Side-chain substitutions in a nanobody against the sensory rhodopsin transducer

A histidine lies in the loop at the N terminus of the sensory rhodopsin transducer, among the largely acidic residues of the site considered here. A series of nanobody variants was ranked against this target, each compared with the best so far, called the working design. All structures and outcomes were computed by prediction, and none was measured.

Target sequence: MTGKHTWAIPEGYIPEESTGPEPEMESHETVCVLNTTDEDATIELTCYFTDREPVGPYELTVPAERTRHFRFNELEDPEPIPKGEDFASVIESDVPVVCQHTRLDSRQAENALLTTMAHPGE

Starting nanobody, numbered sequentially along the chain: EVQLVESGGGLVQPGGSLRLSCAASGFTFSYRLMSWVRQAPGKGLEWIGRIGSDGDTEYNPSLESLVTISRDNSKNTLYLQMNSLRAEDTATYYCARFLGRLRLRPSEKSYWGQGTTVTVSS

Co-folded model of the target and the binder:
């Protein structure tokens, strides 16, 4: 069975500024989700902060046998995720999925990229 | 279509044990995160715990010492073992297919059984 029901990404930060063409080069944080099952995945994402209460759930869907990428910058319900602040996230899925985290920081033309797999829960 | 049928409820003395079963049909049980929830008379829904497709469990901390959730994917059956039962454990027990672990309200994407009643009494 590929995937897990719970994942954590203990890092998150959306720069306030960007350079380069939009939307491609806008500074962003992304959770990438792979659903290899033959059923749609329903996902709840919760954001954690340094000094305030967690916010969520943010509801996401990944169709059967598909991948989707969700920019944290574009999450709005229950509320937008603040720029310029550290956060972390916990991701829960009703079917097993695989999660990856990426960041593009385009505040300078040289760009900075990072990526890692999310940490699978138990 | 989707059906969840609980069984095994009844009258049990304080300090006793009981195992509830939930027969599942109409979906791919082996992929699905499954949950147990209870509702005491006159009270709201209380989340008991959940079990993922790989057998990993998470419990309500207040009930963790009293309950064990297991599953048999070859029989499409979910189990709840309860030990050291107390009068306050009297409730209707539901198996459910929903994602939330800390939400006590059903979502639009949740499926519930009819429930089985457990009465803890001398």
């Amino acid at each position: 069975m590929t995937g897990k029901h719970t994942w954590a990404i203990p890092e998150g930060y959306i720069p306030e500024e960007s350079t380069g063409p939009e939307p491609e080069m806008e500074s962003h944080e992304t959770v990438c989700v792979l659903n290899t099952t033959d059923e749609d995945a329903t996902i709840e994402l919760t954001c954690y902060f340094t000094d305030r209460e967690p916010v969520g759930p943010y509801e996401l869907t990944v169709p059967a046998e598909r991948t989707r990428h969700f920019r944290f910058n574009e999450l709005e319900d229950p509320e937008p995720i603040p720029k310029g602040e550290d956060f972390a996230s916990v991701i829960e899925s009703d079917v097993p999925v695989v999660c990856q985290h990426t960041r593009l920081d385009s505040r300078q033309a040289e760009n900075a990229l990072l990526t890692t797999m999310a940490h699978p829960g138990e | 279509e989707v059906q969840l049928v609980e069984s095994g409820g009844g009258l049990v003395q304080p300090g006793g044990s009981l195992r509830l079963s939930c027969a599942a049909s109409g979906f791919t049980f082996s992929y699905r995160l499954m949950s147990w929830v209870r509702q005491a008379p006159g009270k709201g829904l209380e989340w008991i715990g959940r079990i993922g497709s790989d057998g990993d469990t998470e419990y309500n901390p207040s009930l963790e010492s009293l309950v064990t959730i297991s599953r048999d994917n070859s029989k499409n059956t979910l189990y709840l073992q309860m030990n050291s039962l107390r009068a306050e454990d009297t409730a209707t027990y539901y198996c459910a297919r929903f994602l939330g672990r800390l939400r006590l309200r059903p979502s639009e994407k949740s499926y519930w059984g009819q429930g089985t009643t457990v009465t803890v009494s001398s």

The first design carried Y31D/L33T in the binder's CDR1. The starting nanobody could not be placed reliably on the target, so neither old residue had assignable contacts. In the prediction, the pair rendered the binder less sticky toward the target. The variant had no reliable placement either, leaving the cause unclear, and the start remained the working design.

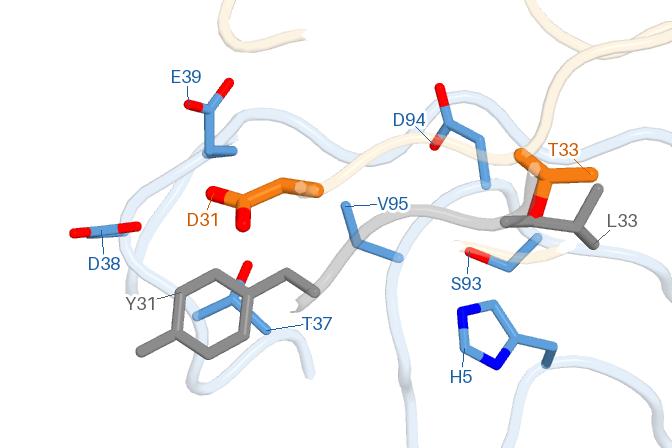
Y31D/L33T near target H5, D38 and D94, with old side chains in gray, new ones in orange and target residues in blue. Dashes in these pictures mark polar contacts in a single prediction; the description keeps to bonds found in a majority of the models.

K109N replaced a CDR3 lysine whose contacts were likewise unknown. With this substitution, binding was expected to strengthen, and the variant became the working design. The nanobody now took a defined position, with N109 hydrogen-bonded to target T42. A short, neutral amide probably suited this strand better than a long, charged side chain.

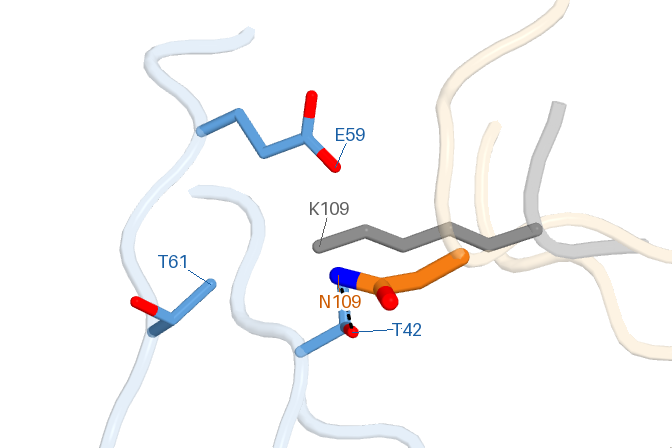
K109N beside target T42, E59 and T61.

T28Y changed a CDR1 threonine that lay against target E39 and hydrogen-bonded to it, partly through backbone atoms. Its predicted binding was judged worse than that of the working design. The complex became uncertain, perhaps because a bulky ring could not reproduce threonine's close polar contacts.

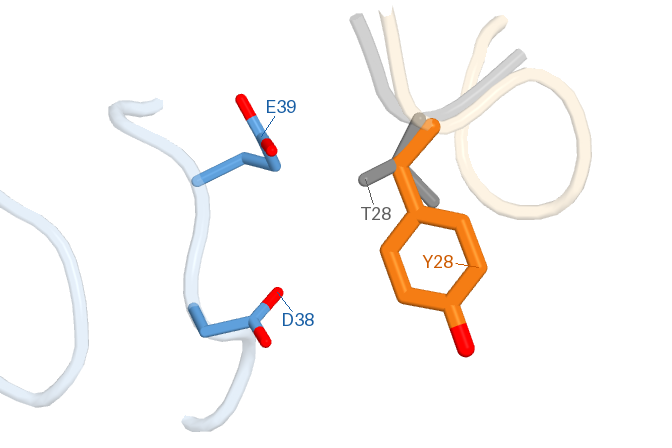
T28Y beside target D38 and E39.

L33I/N109K altered a CDR1 leucine that rested on target H5 and D94 and shared a main-chain hydrogen bond with D94. It also removed the asparagine bonded to target T42. The pair greatly weakened the modelled interaction, and no dependable structure resulted. Restoring lysine probably contributed, but this design could not separate the two effects.

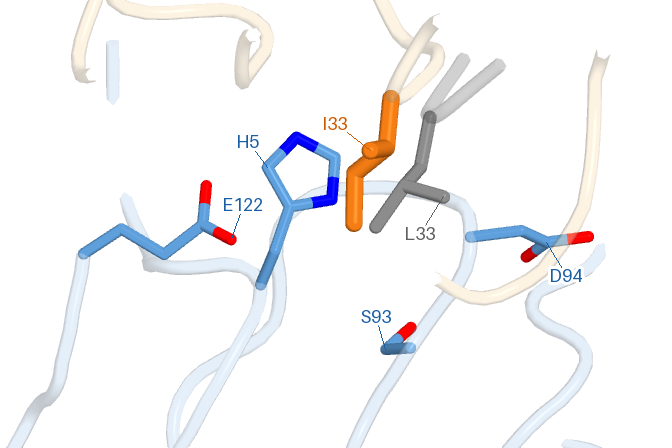
L33I, from the pair L33I/N109K, near target H5, S93, D94 and E122.

R101Y removed a CDR3 arginine that formed a salt bridge with target E92. It left the binder less sticky in the prediction, and without a settled position. Tyrosine can donate a hydrogen bond, but the glutamate apparently favored a positive partner.

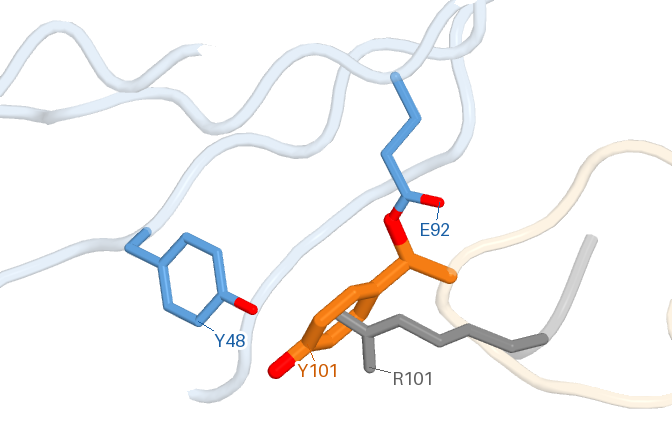
R101Y near target Y48 and E92.

S53E replaced a CDR2 serine that nestled against target M1 and H5 and hydrogen-bonded to the histidine. Once it was applied, binding was expected to weaken sharply. No trustworthy contacts emerged. Glutamate may have been too large for the space, and it brought negative charge toward an already acidic target.

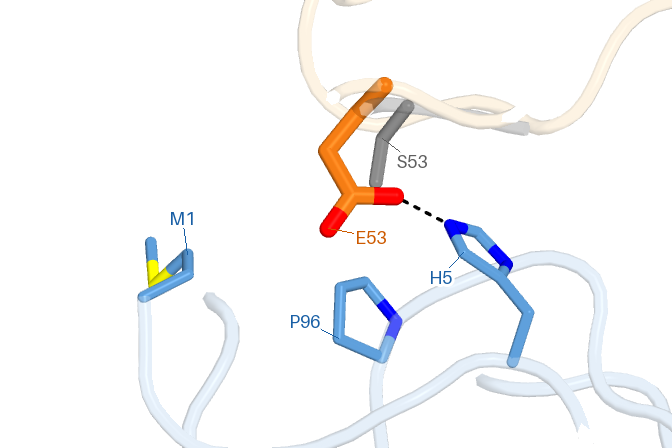
S53E near target M1, H5 and P96.

R105Q changed a CDR3 arginine that only grazed target P57. Its computed binding was judged about equivalent, and it was not carried forward. Q105 made no consistent contact, while binder L99 gained packing against target T42 and binder L102 lost it against target T46. The arginine seemed to contribute little in this background.

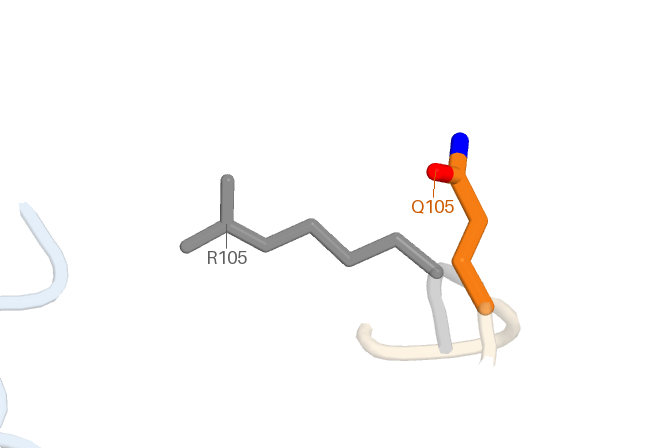
R105Q, with the old binder laid onto the new pose and no target residue close enough to draw.

L33I was then made alone, at the leucine that met target H5 and D94. It greatly weakened the predicted interaction and left the placement uncertain, so it was damaging even with N109 present. Isoleucine branches closer to the backbone than leucine does, which may have disturbed the packing or the main-chain bond to D94.

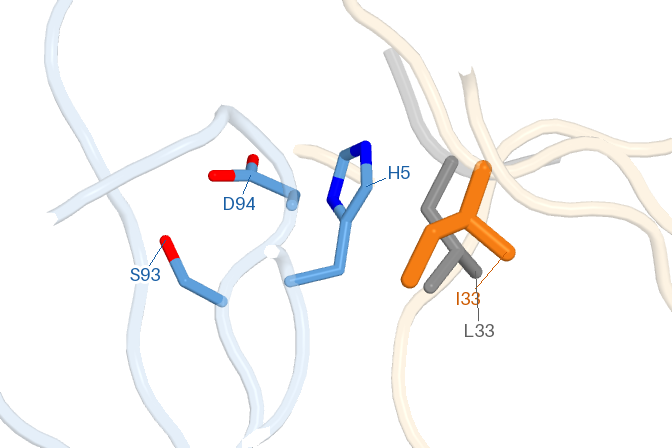
L33I near target H5, S93 and D94.

L99Y enlarged a CDR3 leucine that lay across target I43, E44, E92 and S93. The modelled binder became far less sticky, and no reliable complex was obtained. Leucine presumably fitted closely against these strands, leaving too little room for a rigid aromatic ring.

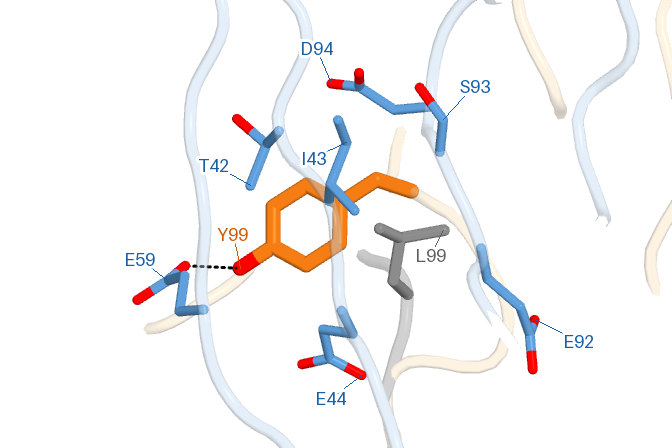
L99Y among target residues including I43, E44, E92 and S93.

R50L removed the CDR2 arginine that also formed a salt bridge with target E92. With leucine there, the hold on the target was expected to loosen. The variant could not be positioned with confidence, and loss of the charge pair was the likely cause.

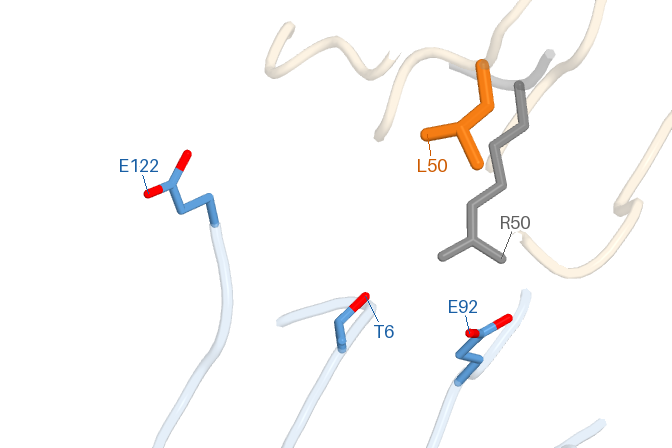
R50L near target T6, E92 and E122.

E58D shortened a CDR2 glutamate that had no persistent contact with the target. Against the working design, its predicted binding was about the same, and E58 was retained. The aspartate also stayed unengaged, as might be expected at a peripheral position. Binder L102 lost its packing against target T46, again at no evident cost.

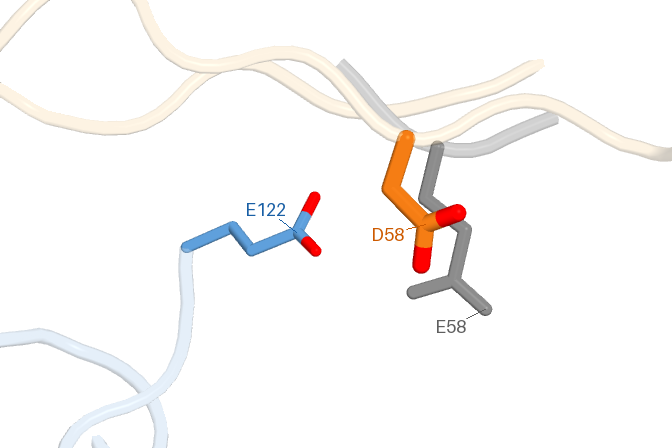
E58D with target E122.

L33T/D56N changed the leucine beside target H5 and D94 together with a CDR2 aspartate that touched the similarly charged target E122. The pair severely weakened the computed interaction and gave no dependable placement. Threonine branches as isoleucine does, making L33T the likelier cause, although any benefit or harm from neutralizing D56 remained unknown.

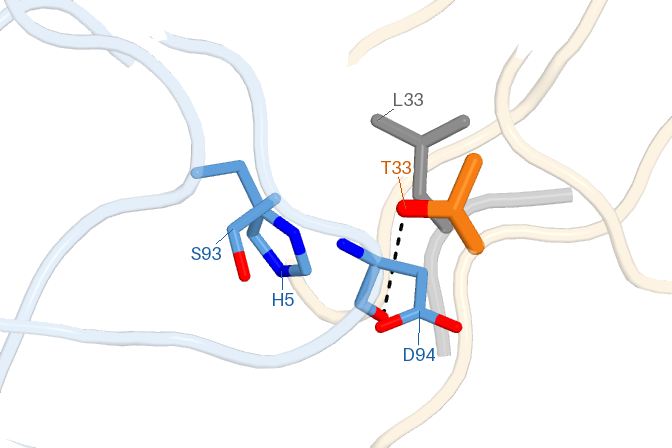
L33T, from the pair L33T/D56N, near target H5, S93 and D94.

R32H replaced a CDR1 arginine that contacted target E39, D94 and V95, forming salt bridges with the acids. It rendered the binder stickier in the prediction and joined K109N in the working design. H32 kept the packing against D94 and V95 without the salt bridges. Binder Y31 gained packing against target D38 and binder R50 a hydrogen bond to target T6, while binder L33 and L102 lost packing against target D94 and T46, respectively. The compact ring may have let the neighboring residues settle more favorably.

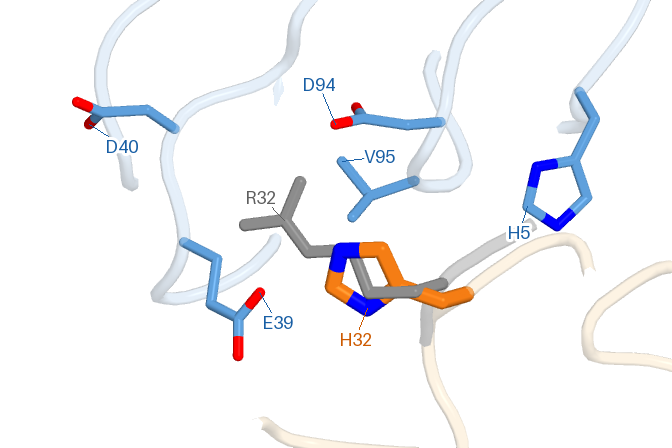
R32H among target H5, E39, D40, D94 and V95.

R50M removed the arginine that now bonded to both target T6 and E92. Binding was expected to weaken when it was applied. The complex remained defined, but M50 found no stable partner and binder L99 lost its packing against target I43. As with leucine, a hydrophobic side chain apparently could not replace arginine's polar interactions.

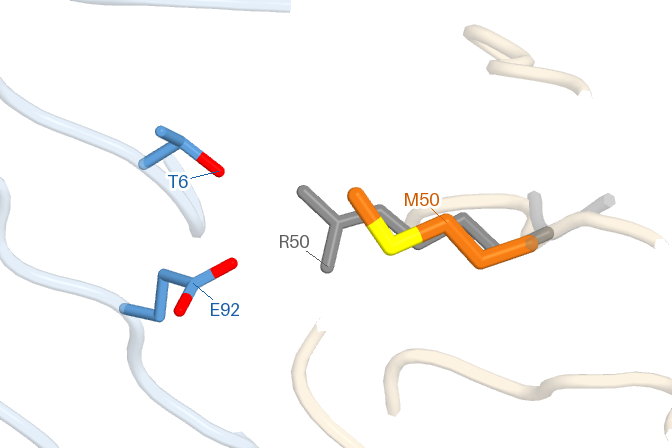
R50M near target T6 and E92.

G52L/R103Q changed a CDR2 glycine that just brushed target H5, and a CDR3 arginine that formed a salt bridge with target E44 and leaned on target P57. Its predicted binding was judged far better, and both substitutions entered the working design. L52 packed against H5, whereas Q103 made no lasting contact. In the binder's CDR1, T28 gained a hydrogen bond to target D38 as Y31 lost one. Y31 also exchanged packing against target E39 for P96, and H32 exchanged target D94 for E39. Filling the space beside H5 plausibly helped, but neither substitution was tested alone.

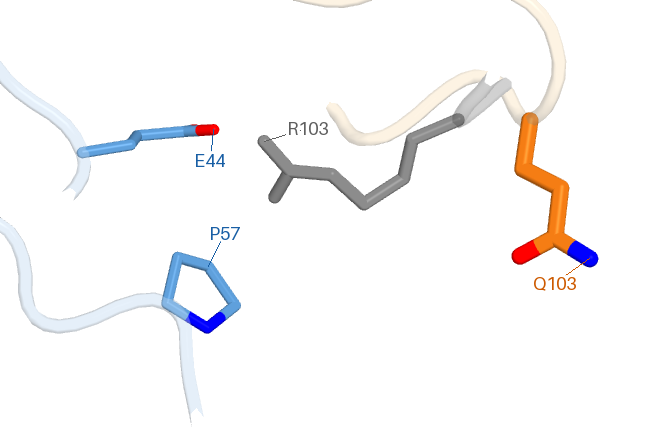
R103Q, from the pair G52L/R103Q, near target E44 and P57.

Y31F removed the hydroxyl from a CDR1 tyrosine surrounded by target M1, T37, D38, V95 and P96. It greatly weakened the modelled interaction, and the binder's position became uncertain. Because phenylalanine keeps the ring, the packing contacts did not explain so large a loss.

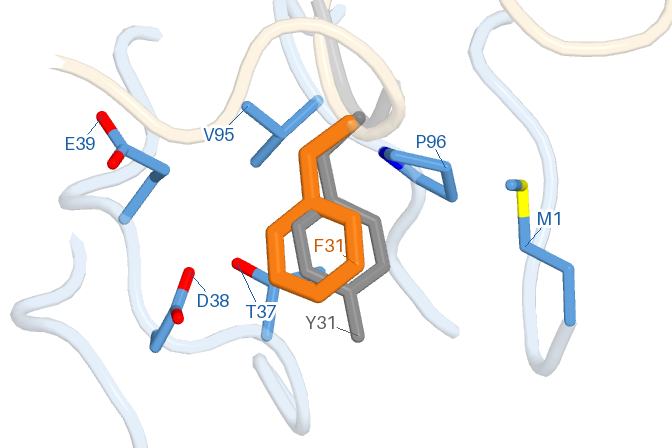
Y31F, with the variant laid onto the earlier design's pose, near target M1, T37, D38, E39, V95 and P96.

The best design overall carried R32H/G52L/R103Q/K109N. It ranked far above the start and had a confidently predicted interface.

Final sequence: EVQLVESGGGLVQPGGSLRLSCAASGFTFSYHLMSWVRQAPGKGLEWIGRILSDGDTEYNPSLESLVTISRDNSKNTLYLQMNSLRAEDTATYYCARFLGRLQLRPSENSYWGQGTTVTVSS

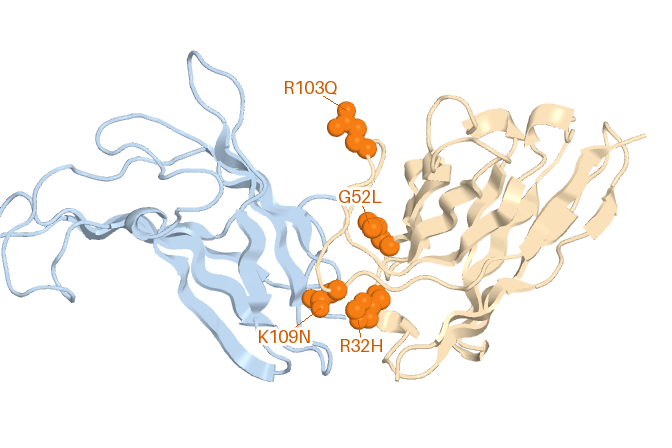
The whole final complex, with the target in pale blue, the binder in pale orange and side chains that differ from the start as orange spheres.

Against the target's loops, the predictions favored closely fitting side chains. In the binder's CDR1 these were threonine at 28 for hydrogen bonds to target D38 and E39, tyrosine at 31, histidine at 32, and leucine at 33 against target H5 and D94. In CDR2 they favored a small, hydrogen-bonding serine at 53 beside H5, along with leucine at 52, which was assessed only together with glutamine at 103. Against the strands, they favored arginines at 50 and 101 for target E92, leucine at 99, and asparagine at 109 for target T42. Binder R105 formed a salt bridge with target E44 in the final complex, so its earlier tolerance of glutamine might not persist.

The predictions disfavored tyrosine at binder positions 28 and 99, branching near the backbone at 33, glutamate at 53, loss of the hydroxyl at 31, and uncharged replacements for the arginines facing E92. Positive charge was not favored everywhere on this acidic site, since the best design had given it up at 32, 103 and 109.